# Side-chain replacements in a minibinder against SepF

The starting design was a 63-residue minibinder with two helices and two strands, modelled against the cell division protein SepF from Flavonifractor plautii.

Target sequence: MPHDSNIITIYQSRAGKIFIQAPMREQQALDIASLIKEGHIVVLNLERCGSVESQKLLDFISGASYAREYKMNKIAVSTYLIAPPEVAIISLID

Starting design: SIEEAIRRFKEKMSKVKGPKPQVVVVIDKEGNVHIFVFGEASEEVKELLEELLRELEEAVREQ

Modelled complex:
């Protein structure tokens, strides 16, 4: 049985391109950066990575996001939303 | 408006008993609304989320 403490459900009336990425290894960083380069909204879940690998991924992705002026917001435990600057992000959790 | 839709959602959610999911609203540049829900949602909460989606989509179209 998978141990996933983050359950993500998306309510939307039209399919948009949101890429959910749950890497296990830091080497998957390049694939994630490619999605950012192409202007996609990415949900990055780090639950499947160890703490060292998670930090390496975050450092790499943060650099890629900064270079493109992307927003990178922590939206849940071990979960980050990475989006172009024009995307509005509204958190309803205190 | 977007602000009013969010206010109504928060008010109704405050009356729901039990644990509540984390909710994040994303509105992209094309006006598409996405509601991310982290954790389980009861049927009552699901109905509120669907209402929120409808109200937000309506608000975005009116801009």
């Amino acid at each position: 049985m998978p141990h996933d403490s983050n359950i993500i459900t998306i309510y939307q009336s039209r399919a948009g391109k949101i890429f959910i990425q749950a890497p296990m290894r830091e080497q998957q960083a390049l694939d994630i950066a490619s999605l950012i380069k192409e202007g996609h909204i990415v949900v990055l879940n780090l639950e499947r990575c160890g703490s060292v690998e998670s930090q390496k991924l975050l450092d790499f992705i943060s650099g890629a996001s900064y270079a493109r002026e992307y927003k990178m917001n922590k939206i849940a435990v071990s979960t980050y939303l990475i989006a172009p600057p024009e995307v509005a992000i509204i958190s309803l959790i205190d | 408006s977007i602000e009013e839709a969010i206010r109504r959602f928060k008010e109704k959610m405050s009356k729901v008993k039990g644990p509540k999911p984390q909710v994040v609203v994303v509105i992209d540049k094309e006006g598409n609304v996405h509601i991310f829900v982290f954790g389980e949602a009861s049927e009552e909460v699901k109905e509120l989320l669907e209402e929120l989606l409808r109200e937000l989509e309506e608000a975005v179209r009116e801009q």

All structures were computed, and effects on binding were predicted from them rather than measured.

The binder's first strand formed backbone hydrogen bonds with target Ala88, Ile90 and Leu92, while its second strand and the adjoining loop paired with target Ile7, Thr9 and Tyr11. Its first helix rested on target Ile90 and Leu92, and its second lay along target Tyr11 to Ser13. Each round modified the working design, meaning the best binder up to that point.

Round 1. K46E reversed the charge of a second-helix lysine that grazed target Tyr11. The variant's predicted engagement with the target remained steady, and it was not adopted. Glutamate made equally marginal contact, suggesting that charge mattered little here.

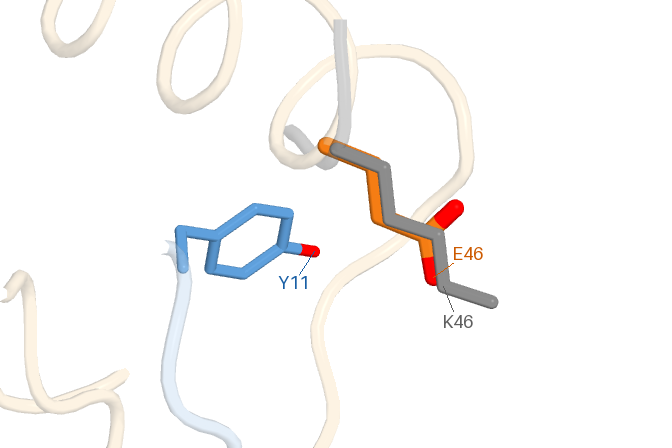
K46E beside target Tyr11, with the old side chain gray, the new one orange and the target blue. Throughout, dashed lines are the polar contacts of just the one model drawn; the text goes by what most predictions agree on, which may be fewer bonds.

Round 2. V33F and V37L enlarged two second-strand valines, the former brushing target Tyr11 and Gln12, the latter resting on Tyr11. Predicted affinity fell sharply, and the pair was rejected. Binder Phe33 gained hydrogen bonds to target Ser13, but binder Leu37 and Glu50 no longer packed against target Tyr11. Disturbed packing around that tyrosine may have been responsible.

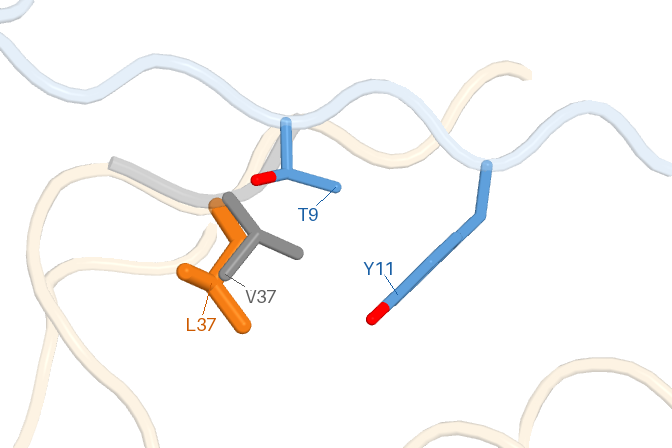
V37L with target Thr9 and Tyr11.

Round 3. F36L shrank a second-strand side chain that lay against target Ile10, Ile18 and Val43. Relative to the starting design, it strengthened the predicted association, and the variant became the working design. Leucine kept close contact only with target Ile10. The contacts did not explain the gain, although leucine may have fitted with less strain than the rigid ring.

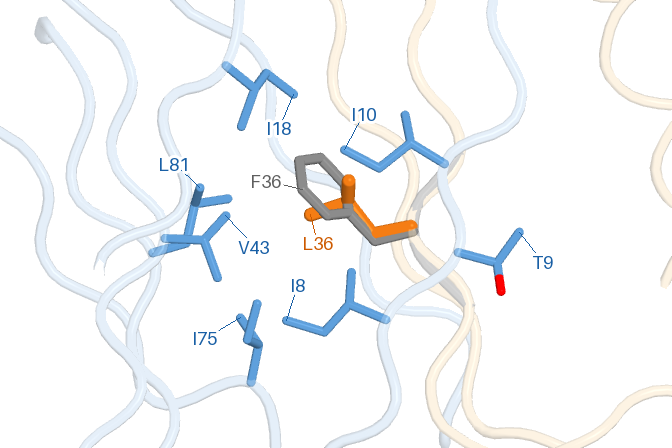
F36L among target Ile10, Ile18 and Val43.

Round 4. L36T exchanged that leucine, seated on target Ile10, for a smaller, polar residue. A large impairment was predicted, and leucine stayed. Threonine only skimmed target Ile8 to Ile10 and Ile18, probably leaving this hydrophobic patch underfilled.

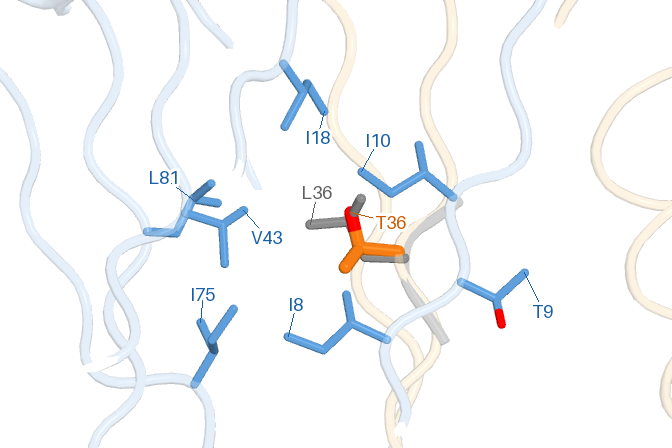
L36T near target Ile8, Thr9, Ile10 and Ile18.

Round 5. F38M replaced a second-strand ring touching target Ile8, Ile75, Ala76 and Thr79, and L53S replaced a second-helix leucine touching target Tyr11 and Gln12. Modelled engagement remained about level, and neither was kept. Methionine retained target Ile75 and Ala76, whereas serine made no lasting contact. New contacts elsewhere, including a backbone hydrogen bond from binder Val33 to target Ser13, may have compensated.

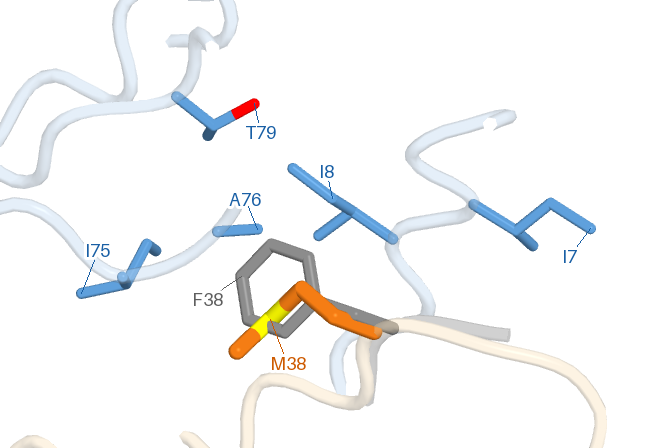
F38M with target Ile8, Ile75, Ala76 and Thr79.

Round 6. V24L lengthened a first-strand valine lying on target Ile75. With this replacement, predicted affinity held steady, so valine remained. Leucine also reached target Ile89 and Ser91, but binder His34 lost its hydrogen bond to target Gln12, possibly offsetting the added packing.

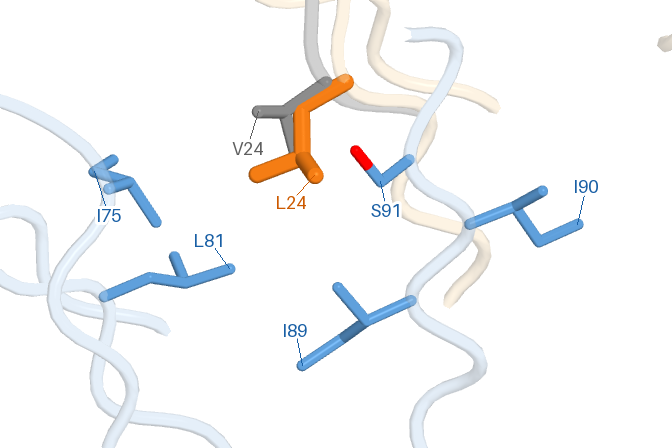
V24L beside target Ile75, Ile89 and Ser91.

Round 7. I6L and F9A altered the binder's first helix, where both old residues touched target Leu92 and the isoleucine also touched target Ile90. Relative to the working design, they left the predicted association essentially unaltered and were set aside. The new leucine kept target Ile90 and alanine still reached target Leu92, suggesting a tolerant helix face.

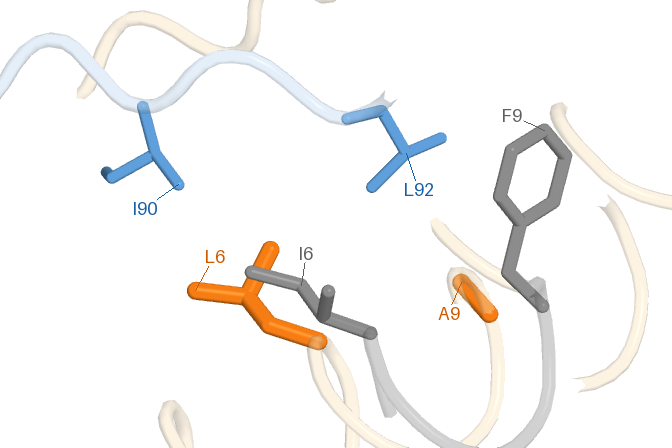
I6L and F9A with target Ile90 and Leu92.

Round 8. I35Y and F38S changed the second strand, where the isoleucine's backbone paired with target Tyr11 and the phenylalanine covered target Ile8, Ile75, Ala76 and Thr79. The prediction was a severe impairment, and both were discarded. Tyrosine added packing against target Tyr11, but binder Leu49 and Glu50 lost theirs, and serine merely grazed target Ile7 and Ile8. Either replacement could have contributed.

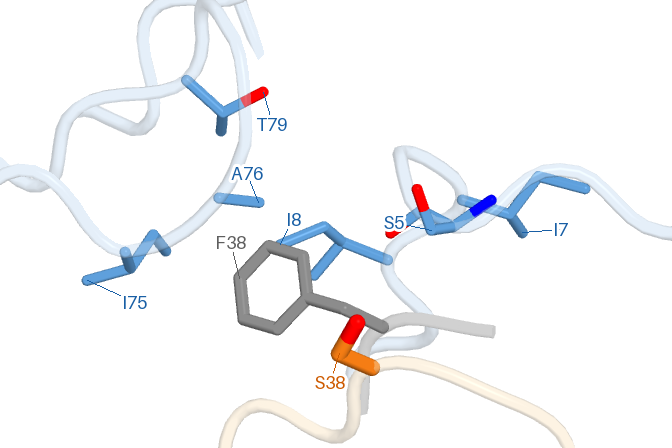
F38S near target Ile7, Ile8, Ile75 and Ala76.

Round 9. Q22M replaced a first-strand glutamine that hydrogen-bonded to the backbone of target Ile75 and touched Ile93, while G39N replaced a loop glycine paired with target Ile7. Engagement was predicted to remain steady, and the working design stood. Methionine lost the hydrogen bond with no evident net cost, and asparagine preserved the backbone pairing.

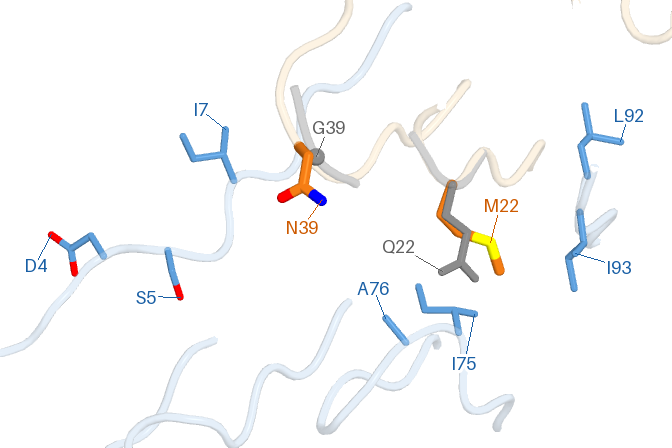
Q22M and G39N with target Ile7, Ile75 and Ile93.

Round 10. V26W enlarged a first-strand valine in light contact with target Ile41, Leu81, Val87 and Ala88, and G39V replaced the glycine paired with target Ile7. Predicted affinity fell steeply, and neither was retained. The binder could not be placed reliably, so its new contacts were unknown. Crowding by tryptophan and loop strain from valine were both plausible causes.

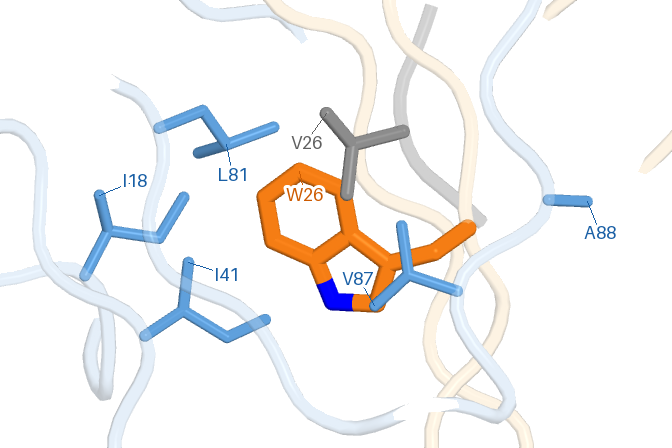
V26W with target Ile41, Leu81, Val87 and Ala88.

Round 11. F9L removed the first-helix ring resting on target Leu92. Compared with the working design, it did not appreciably alter the predicted association and was not adopted. Leucine scarcely reached that residue, implying that the contact contributed little.

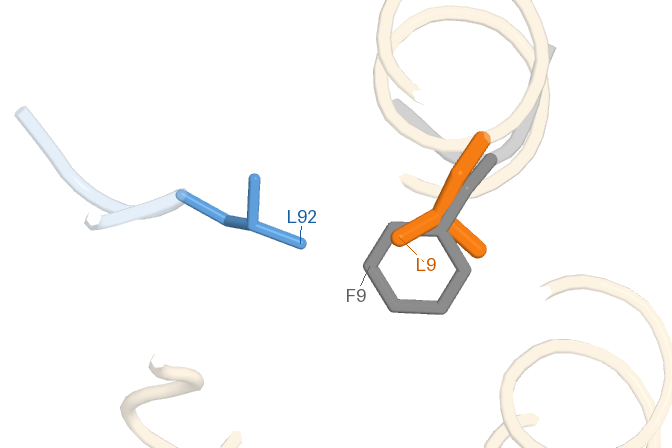
F9L beside target Leu92.

Round 12. I27K replaced a first-strand residue paired with target Ala88, and F38S removed the ring covering target Ile8, Ile75, Ala76 and Thr79. A large impairment was computed, and the pair was dropped. Lysine kept the backbone pairing, but serine made only faint contacts, and binder Lys29 lost its salt bridge to target Glu86, as it had in round 8. The shared F38S was the likely cause, although it was never tested alone.

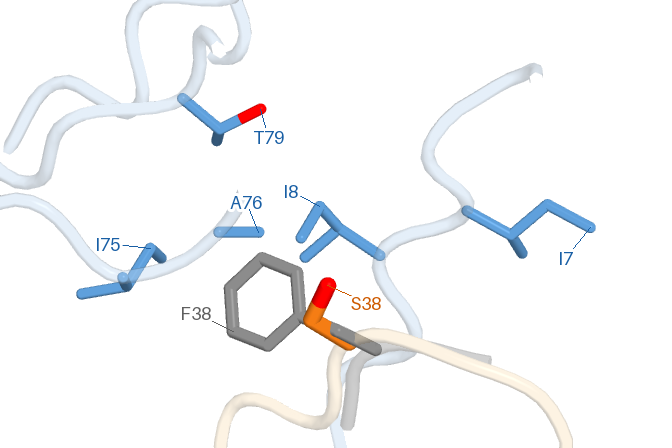
F38S with target Ile8, Ile75, Ala76 and Thr79.

Round 13. H34F replaced a second-strand histidine that hydrogen-bonded to target Gln12 and touched Ile18, while L53F enlarged the helix residue over target Tyr11 and Gln12. Predicted engagement intensified, and both entered the working design. Binder Phe34 gave up the hydrogen bond but additionally reached target Gly16, Lys17 and Ile41, while binder Phe53 kept the leucine's partners. Binder Val33 also paired with target Ser13. Broader packing and longer strand pairing probably helped, but the two replacements' contributions could not be separated.

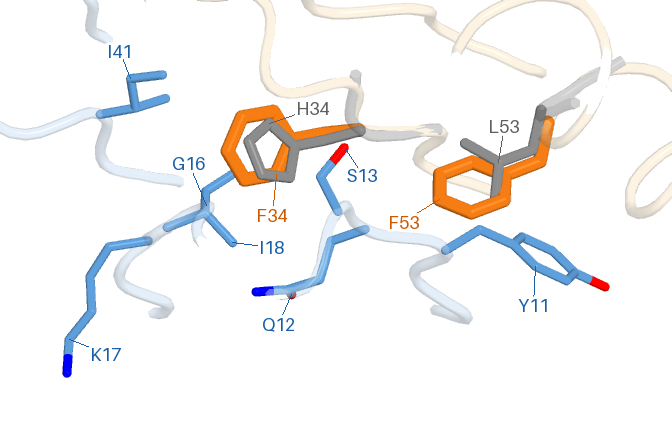
H34F and L53F among target Tyr11, Gln12, Gly16, Lys17, Ile18 and Ile41.

Round 14. N32F and L36W put aromatic rings on the second strand, where the asparagine now touched target Ser13, Ala15 and Gly16, and the leucine touched target Ile10 and Ile18. With these replacements, expected affinity fell greatly, and both were rejected. Phenylalanine shifted to target Arg14 and Lys17, and tryptophan added target Ile8, Ile20 and Val43. Despite these contacts, tryptophan may have overfilled the site, consistent with round 3, though N32F could also have been costly.

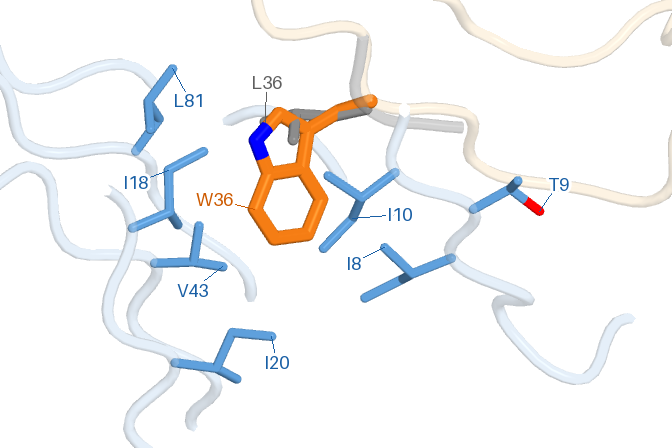
L36W among target Ile8, Ile10, Ile18, Ile20 and Val43.

Round 15. L36V shortened the leucine lying on target Ile10 and Ile18. Relative to the working design, it weakened the predicted association and was not kept. Valine only brushed those residues. Like threonine, it appeared too short, so hydrophobicity alone was probably insufficient.

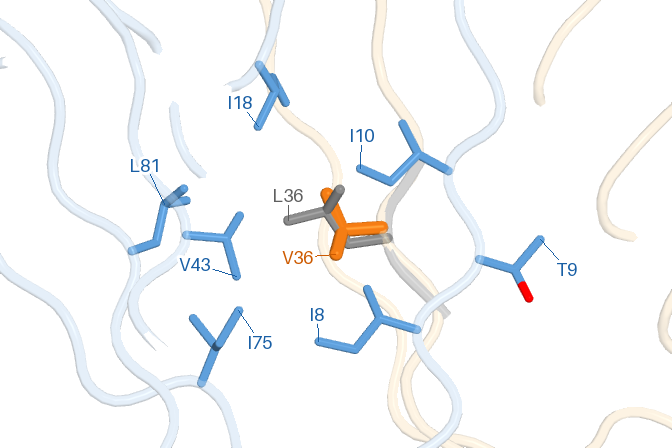
L36V near target Ile10 and Ile18.

Round 16. V33M and I35Y replaced second-strand residues whose backbones paired with target Ser13 and Tyr11, respectively. The predicted result was a major impairment, leaving the working design unchanged. Both positions lost their backbone hydrogen bonds to the target. Valine and isoleucine are β-branched and favor extended strands, so removing both may have loosened the pairing.

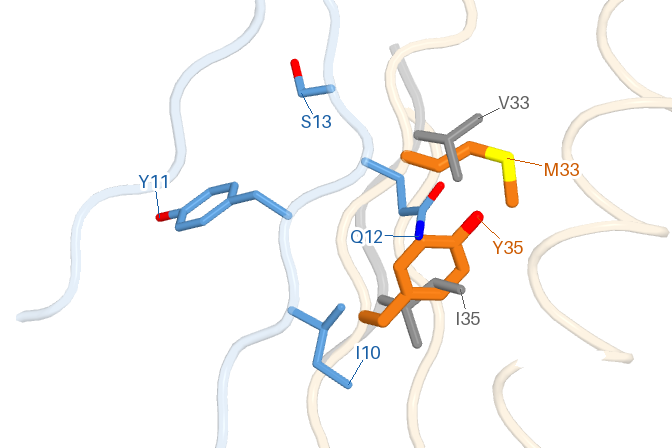
V33M and I35Y along target Tyr11, Gln12 and Ser13.

Round 17. Q22N shortened the glutamine bonded to the backbone of target Ile75, and F38L replaced the ring on target Ile8, Ile75, Ala76 and Thr79. Engagement was predicted to intensify, and both were adopted. Asparagine kept the hydrogen bond and touched target Ile93, leucine retained all the ring's partners except Thr79, and binder Leu36 reached target Leu81. The smaller side chains may have allowed a closer fit, although neither was tested separately.

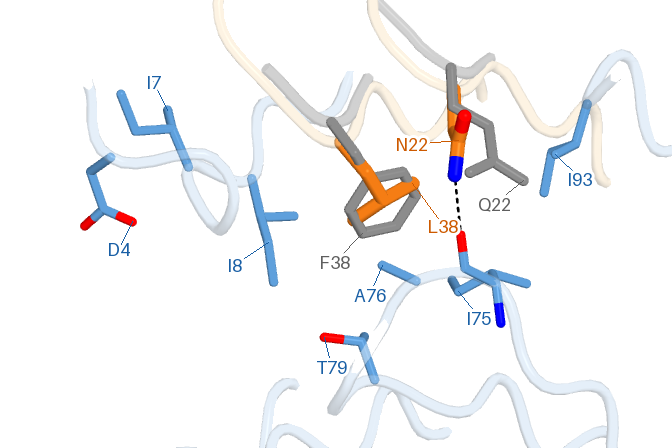
Q22N and F38L with target Ile8, Ile75, Ala76 and Ile93.

The best design overall carried Q22N, H34F, F36L, F38L and L53F. Its interface was modelled with confidence, and its predicted binding was far better than that of the starting design.

Final design: SIEEAIRRFKEKMSKVKGPKPNVVVVIDKEGNVFILVLGEASEEVKELLEELFRELEEAVREQ

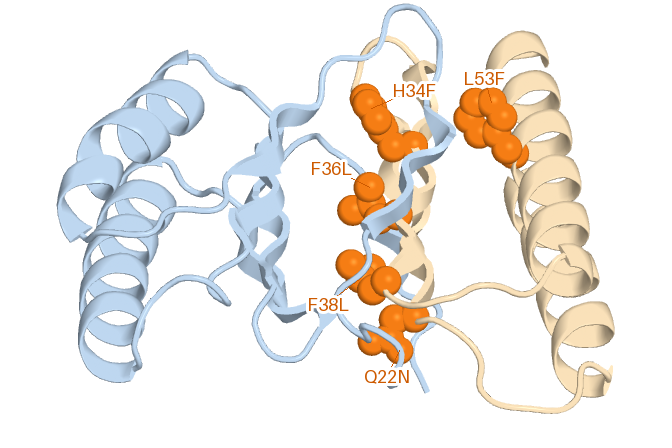
The final complex, with the target pale blue, the binder pale orange and side chains differing from the start as orange spheres.

The predictions favored a binder whose strands paired with target Ile7 to Ser13 and Ala88 to Leu92, with second-strand positions 34, 36 and 38 covering the target's hydrophobic surface. The clearest preference was for leucine at binder position 36, which outperformed phenylalanine, valine and threonine. Paired replacements supported phenylalanine at binder positions 34 and 53, a sizeable nonpolar residue such as leucine at 38, and asparagine at 22. The favored designs also kept β-branched residues at 33, 35 and 37, with the second helix against target Tyr11. Binder positions 6, 9, 24 and 46 tolerated the replacements tried.

The predictions disfavored short side chains at binder position 36 and, on evidence from pairs only, serine at 38, larger residues at 33, 35 and 37, and the combinations N32F with L36W and V26W with G39V. Side-chain fit appeared to matter more than reaching additional target residues.